# Nanobody design against a thioredoxin-like protein

The target is a thioredoxin-like fold domain-containing protein from Candidatus Marsarchaeota G2 archaeon BE_D.

Target sequence: MVASNGAKLYYFGIPSGYEFRSLLDDIVDVSKNTTRLPEEVRAQIRGIGDPVHIKVFVTPTCPYCPRAVRTAHQFALENPNIRADMIEALEFPELAQQYNVMAVPKVVINESTEFEGALPENVFAESVVSALS

Starting nanobody, numbered sequentially along the chain: QVQLQESGGGLVQPGGSLRLSCAASGSTSSIHDMGWYRQVPGKERELVATIFDDGDTRFADSARGRFTISRGNAKNTVYLQMNNLKPEDTAVYYCWSLIDGPIFRMTWGQGTQVTVSS

Predicted starting complex, target first:
């Protein structure tokens, strides 16, 4: 999905199971051209001038995964320098192997920073900033 | 802590069948999705079949129509029925499981050798 403001939200694989809610919430945010991120997180993310590519690996039955996907997609809505991809690991096993996905959700930022789990928005944002150092 | 133990591998002629079994022990209440992957030495792993916690199944293209996957009643055992085996199916087969905790973490067994030889 590419929003009318140029924001880059992508889904690799069908957003099924728990990810269907992620799709619905993304549509609402895009149509309103706003996110539900805390203001301090929005300000931090909007301040990033460098290109950022966030990959979030998921499976359909993972109840923890939507939080990571939604945070990443909201970052992409707030800043056109950020691209955020949901990647369904079982549909794309070669990608999952390339990034050594041993757990979901797994987040990879700019090929350099990675973490497992659905971190709070502020901690996720700090990881994005760390990937640019 | 979940341990997975595969069994049922062996030598079979082309066109034959094998049934692989995988038994889980330990903290089995945390077991969620299960499945099988295989690996030929020197090559990357191939996901062969998945059975999701809700019972839905998924297969690699190479396995579709020839393999079936099922679980035992307690969901602690998974089976892979392999029919019409081909030499290309020769590999070490690993059972895997997603373990529910604060995230889904994958674990797998020690593997069982399947050899399809004319």
């Amino acid at each position: 999905m590419v929003a009318s403001n140029g924001a880059k939200l992508y889904y690799f694989g069908i957003p099924s199971g728990y990810e269907f809610r992620s799709l619905l919430d993304d549509i609402v945010d895009v149509s309103k051209n706003t996110t539900r991120l805390p203001e301090e997180v929005r300000a931090q993310i909007r301040g990033i001038g460098d290109p950022v590519h966030i990959k979030v690996f998921v499976t359909p039955t993972c109840p923890y995964c939507p939080r990571a996907v939604r945070t990443a997609h909201q970052f992409a809505l707030e800043n056109p320098n950020i691209r955020a991809d949901m990647i369904e690991a079982l549909e794309f096993p070669e990608l999952a192997q390339q990034y050594n996905v041993m757990a979901v959700p797994k987040v990879v930022i700019n090929e350099s920073t990675e973490f497992e789990g659905a971190l709070p928005e502020n901690v996720f944002a700090e990881s994005v900033v760390s990937a640019l150092s | 802590q979940v341990q997975l133990q595969e069994s049922g591998g062996g030598l079979v002629q082309p066109g034959g069948s094998l049934r692989l079994s995988c038994a889980a022990s330990g903290s089995t209440s945390s077991i969620h999705d299960m499945g099988w992957y295989r690996q030929v030495p020197g090559k990357e792993r191939e996901l062969v079949a998945t059975i999701f916690d809700d019972g839905d199944t998924r297969f690699a293209d190479s396995a579709r129509g020839r393999f079936t996957i099922s679980r035992g009643n307690a969901k602690n055992t998974v089976y892979l029925q392999m029919n019409n085996l081909k030499p290309e199916d020769t590999a070490v087969y690993y059972c895997w499981s997603l373990i529910d905790g604060p995230i889904f973490r994958m674990t797998w067994g020690q593997g069982t050798q399947v050899t399809v030889s004319s």

All structures, and all judgments of how an edit affected binding, were computed rather than measured.

## Round 1: F104->S

The binder's F104, in CDR3, packed against target T61, C62, P63, Y64 and V104, and paired backbones with that valine. The variant's predicted engagement with the target faded sharply, so the starting design remained the baseline. No reliable binding pose emerged. Serine was probably too small and polar for this largely hydrophobic patch.

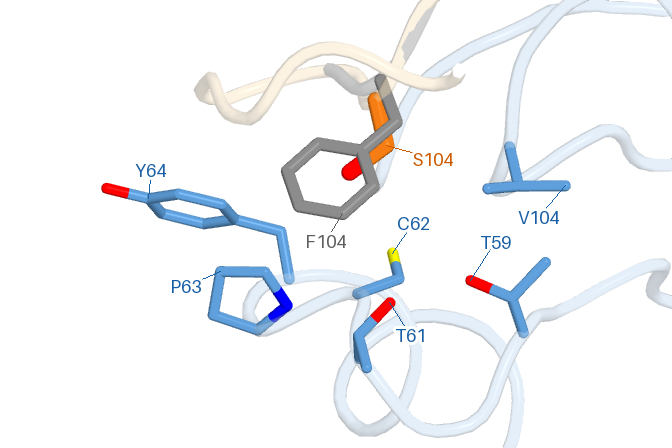
F104->S beside target T61 to Y64 and V104, with the old side chain gray, the new one orange and target residues blue. Each close-up shows one of several predicted models, with close polar atoms joined by dashes; only those that persist from model to model count as bonds in the text.

## Round 2: W96->I

W96, at the base of CDR3, rested on target L90. Carrying W96->I, the binder was probably about as strong as the baseline, which was retained. Isoleucine only grazed L90, and the binder's L47 and W108 lost their packing on target L90 and M102, respectively. New contacts may have compensated: binder Y37 reached target L90 and P93, and binder R58 hydrogen-bonded to target S16.

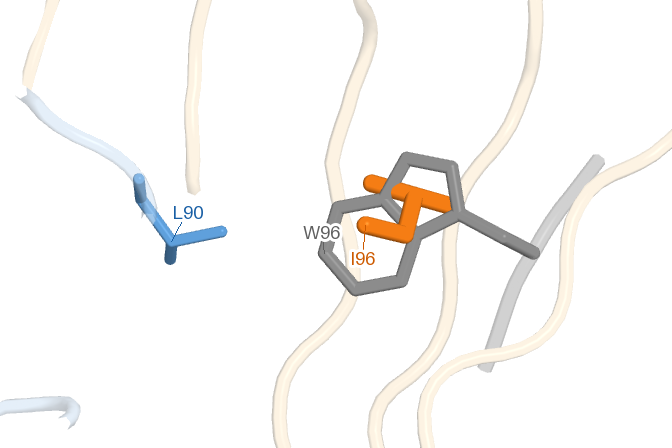
W96->I beside target L90.

## Round 3: R58->H/D100->T

R58 in CDR2 formed a salt bridge with target E88, while D100 in CDR3 hydrogen-bonded to target Y64. The variant was expected to bind far less tightly than the baseline and was dropped. It had no convincing pose. Histidine, short and mostly neutral, would struggle to keep the salt bridge, but either edit could have been responsible.

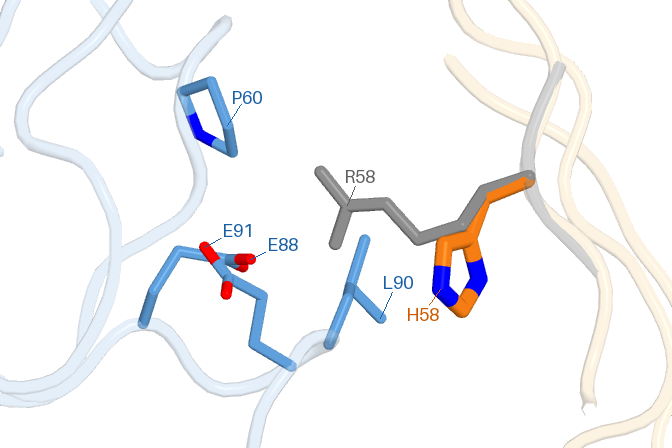
R58->H laid onto the earlier design's pose, near target P60, E88, L90 and E91.

## Round 4: H32->K/R105->E

H32 in CDR1 brushed target T61; R105 in CDR3 packed on target A103 and formed a salt bridge with target E116. Predicted affinity came out far behind the baseline, and the pair was discarded. The variant could not be placed with confidence. Glutamate facing E116 would turn attraction into repulsion, although the lysine may also have hurt.

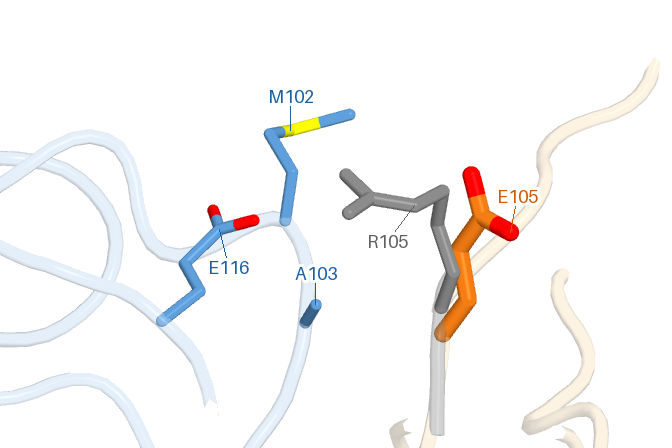
R105->E near target M102, A103 and E116.

## Round 5: D100->N

The binder's D100 was hydrogen-bonded to target Y64. Under D100->N, modelled affinity went down, and the baseline stood. Asparagine made only glancing contact with Y64. Its neutral amide is a weaker hydrogen-bond acceptor than a carboxylate, and nothing new appeared to offset the lost bond.

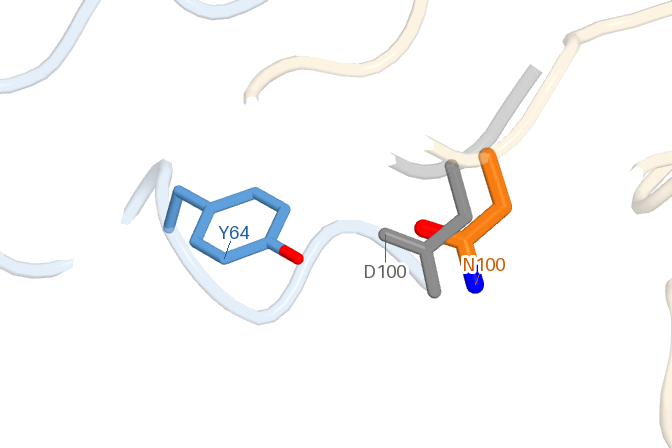
D100->N beside target Y64.

## Round 6: D100->R/F104->L

These edits replaced the binder's aspartate bonded to target Y64 and its phenylalanine lying on target T61 to Y64 and V104. Predicted engagement intensified, and the variant became the baseline.

R100 hardly touched Y64. L104 no longer packed on T61 or P63, but kept C62, Y64 and V104, including the backbone pairing. Meanwhile, binder H32 gained hydrogen bonds to target T61, including its backbone. These may have outweighed the lost bond to Y64, though neither edit could be credited alone.

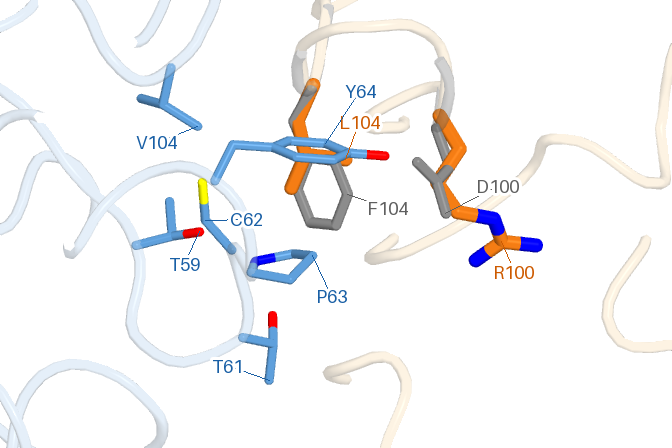
D100->R/F104->L near target T59, T61 to Y64 and V104.

## Round 7: P102->G/I103->G

In CDR3, P102 skimmed target Y64, and I103 packed against target A103 and E116. With both glycines, the binder was predicted to be much weaker than the baseline, so neither was kept. No dependable pose was found. Adjacent glycines probably loosened the loop while also removing a packing side chain.

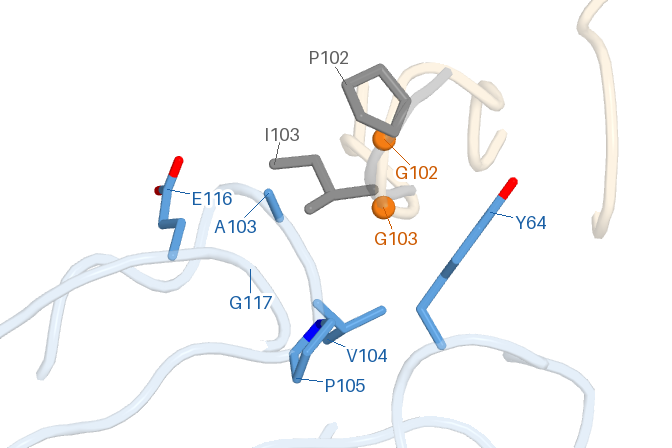
P102->G/I103->G near target Y64, A103 and E116.

## Round 8: H32->T/I103->H

Binder H32 now hydrogen-bonded to target T61, and I103 still lay against target A103 and E116. The variant was expected to bind far less tightly than the baseline and was set aside. Its pose was uncertain. Threonine may have fallen short of T61, or a polar ring may have fitted poorly in place of isoleucine.

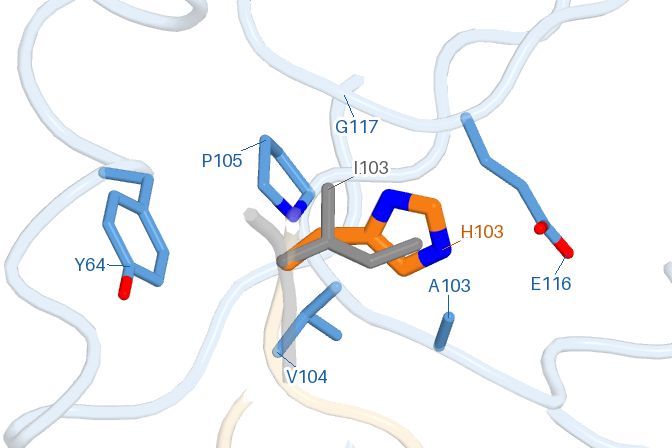
I103->H near target Y64, A103 and E116.

## Round 9: I103->V

This edit trimmed one carbon from the binder side chain touching target A103 and E116. Computed affinity came out ahead, making this the new baseline. Valine kept both contacts, so the contacts did not explain the gain. A smaller side chain that was still branched may simply have fitted more comfortably.

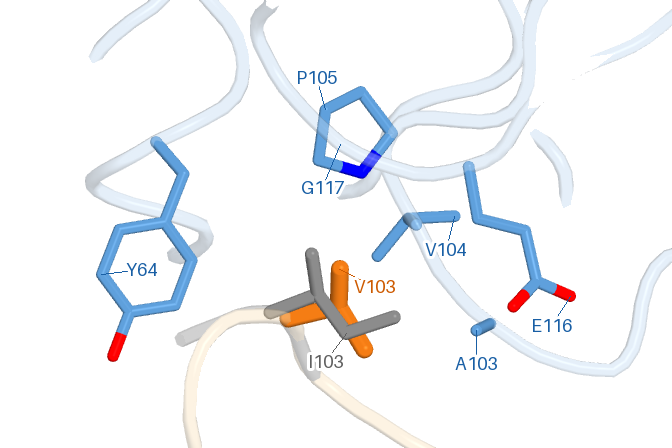
I103->V near target A103, E116 and G117.

## Round 10: T50->S/G101->P

T50 in CDR2 lightly touched target L90, and the backbone of G101 in CDR3 hydrogen-bonded to target Y64. Predicted affinity went down steeply, leaving the baseline unchanged. No trustworthy pose resulted. Proline lacks a backbone NH and restricts loop geometry, making it the likelier cause, though it was not tested alone.

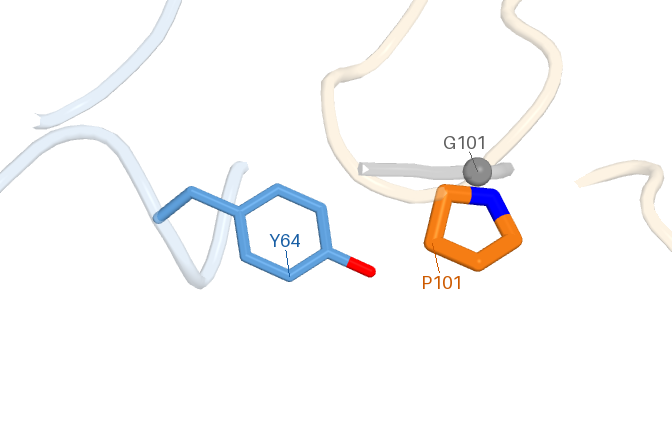
G101->P beside target Y64.

## Round 11: V103->P/R105->H

Binder V103 and R105 both packed on target A103 and contacted target E116, the arginine through a salt bridge. Modelled engagement faded greatly, and the edits were not carried forward. Both new residues kept A103 but lost E116. Binder H32 also lost a hydrogen bond to target T61, while binder P102 settled onto target Y64. The missing salt bridge plausibly mattered, as might a proline-stiffened backbone.

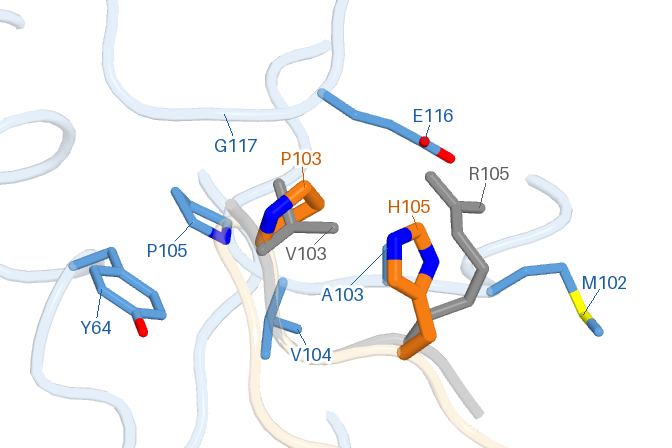
V103->P/R105->H near target Y64, M102, A103 and E116.

## Round 12: D54->S/R105->H

D54 in CDR2 grazed target T61, and R105 was the binder's charged partner for target E116. Carrying this pair, the binder was probably far weaker than the baseline, which stayed.

S54 made no consistent contact, and H105 again packed on target A103 without the salt bridge. Binder H32 lost its bonds to target T61 amid other packing shifts, including binder L47 leaving target P93. Sharing R105->H with round 11 pointed toward the salt bridge, without isolating it.

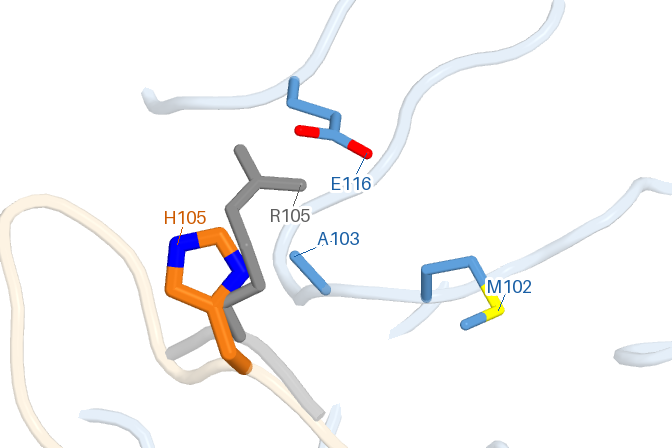
R105->H near target M102, A103 and E116.

## Round 13: L104->E

Binder L104 packed against target C62, Y64 and V104. The variant was predicted to bind much less tightly than the baseline and was rejected. Glutamate preserved the backbone pairing with V104 but packed only on C62, and binder H32 lost its bonds to target T61. Minor packing gains elsewhere evidently did not compensate. As with serine, a polar side chain seemed ill suited to this patch.

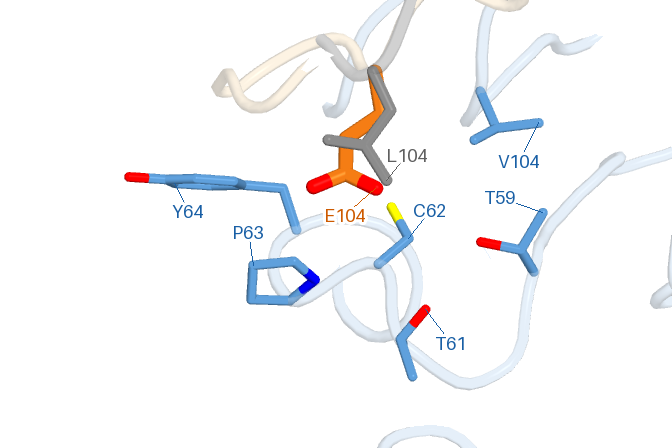
L104->E near target C62, Y64 and V104.

## Round 14: M106->W

M106 in CDR3 contributed a backbone hydrogen bond to target M102. The variant's predicted affinity came out ahead, and it took over as the baseline. Tryptophan kept that bond and added packing on target T59, M102, A103 and V104. Its broad ring probably covered a mostly nonpolar surface that methionine had left unused.

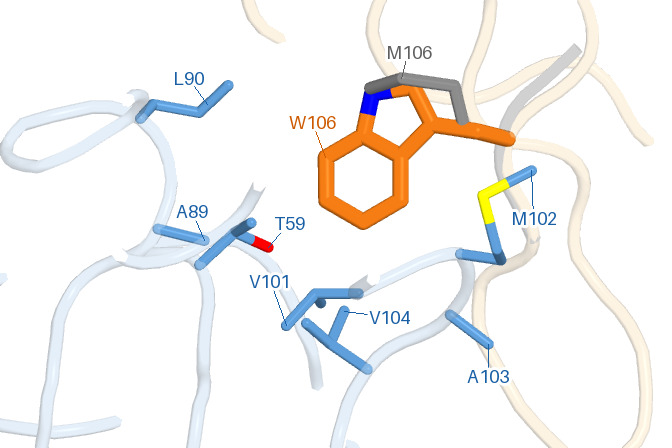
M106->W among target T59 and V101 to V104.

## Round 15: R100->S/V103->A

Binder R100 made marginal contact with target Y64, while V103 packed on target A103 and E116. Computed affinity went down, so the baseline held. Serine likewise only brushed Y64, and the new alanine merely grazed target Y64, A103, V104 and G117. A like-charge approach between binder E44 and target E94 disappeared. Alanine was probably too small to pack well, although the serine could have contributed.

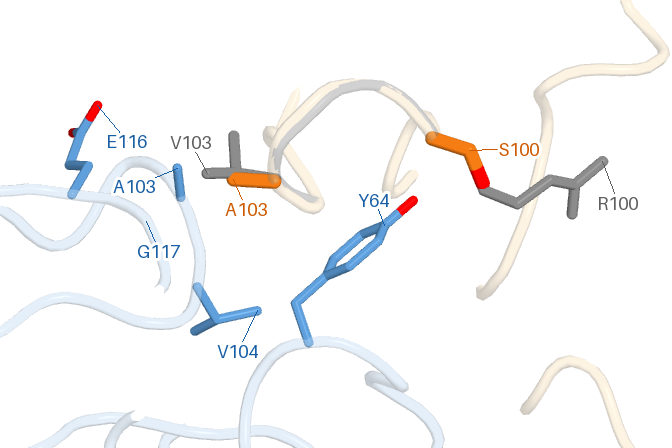
R100->S/V103->A near target Y64, A103, V104, E116 and G117.

## Round 16: R58->Y/W96->L

Binder R58 paired with target E88, and W96 rested on target L90. Predicted engagement fell away sharply, and both edits were dropped. No credible pose was obtained. Since isoleucine had been tolerated at 96 in an earlier design, the loss of R58's charge was the stronger suspect, consistent with round 3.

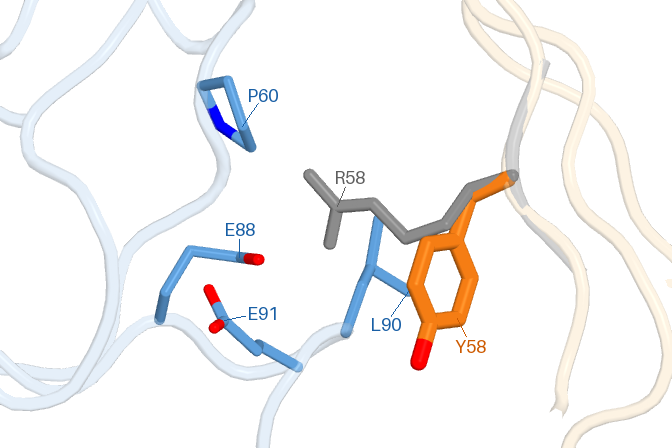
R58->Y laid onto the earlier design's pose, near target P60, E88, L90 and E91.

## Round 17: H32->N/D54->H

Binder H32 packed on target T61 and hydrogen-bonded to it, backbone included; D54 only skimmed it. With this pair, the binder was probably stronger than the baseline, and both edits were kept.

N32 retained a hydrogen bond to T61 but not the backbone bond or packing, and H54 remained marginal. Binder D33 gained packing on T61, while framework E44 lost its unfavorable proximity to target E94 and packed on target Q97. These indirect shifts may have helped, but could not be assigned to either edit.

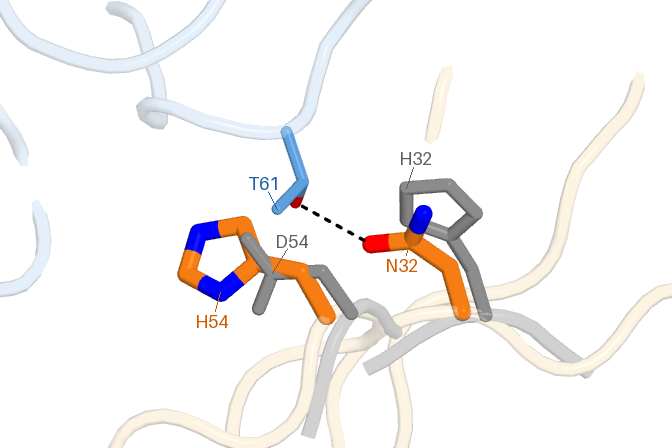
H32->N/D54->H beside target T61.

## What the target wants from a binder

The best design came from round 17, with a confidently modelled interface and predicted binding far better than at the start. It carried H32->N/D54->H/D100->R/I103->V/F104->L/M106->W.

Final sequence: QVQLQESGGGLVQPGGSLRLSCAASGSTSSINDMGWYRQVPGKERELVATIFDHGDTRFADSARGRFTISRGNAKNTVYLQMNNLKPEDTAVYYCWSLIRGPVLRWTWGQGTQVTVSS

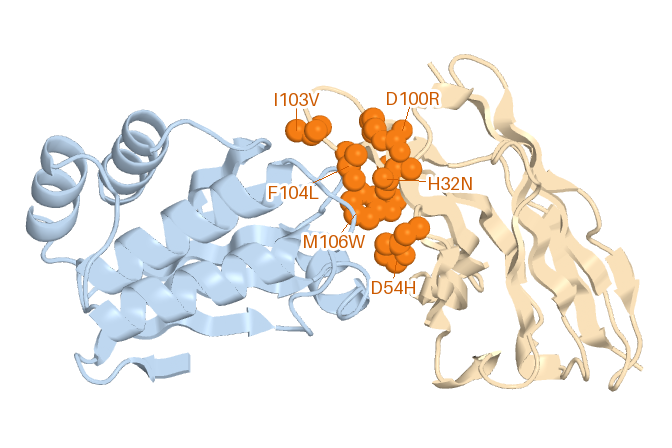
The final complex, with the target pale blue, the binder pale orange and side chains that differ from the start as orange spheres.

The predictions favored a hydrophobic CDR3 whose backbone paired with target M102 and V104. Binder position 103 suited a compact, branched valine against target A103. Position 104 suited a nonpolar leucine against target C62, Y64 and V104, and position 106 a large tryptophan across target T59 and V101 to V104.

Around this core, they favored binder R58 and R105 opposite target E88 and E116, although neither arginine was edited alone. Polar binder residues N32 and D33 hydrogen-bonded to target T61, and the G101 backbone to target Y64. Binder L47, F52 and W96 covered target L90, with some latitude at 96.

The predictions argued against serine or glutamate at binder position 104, and against asparagine replacing aspartate at 100. More tentatively, because the edits came in pairs, they disfavored removing either salt-bridging arginine, placing proline at 101 or 103, putting histidine at 103, or shrinking 103 to alanine or glycine.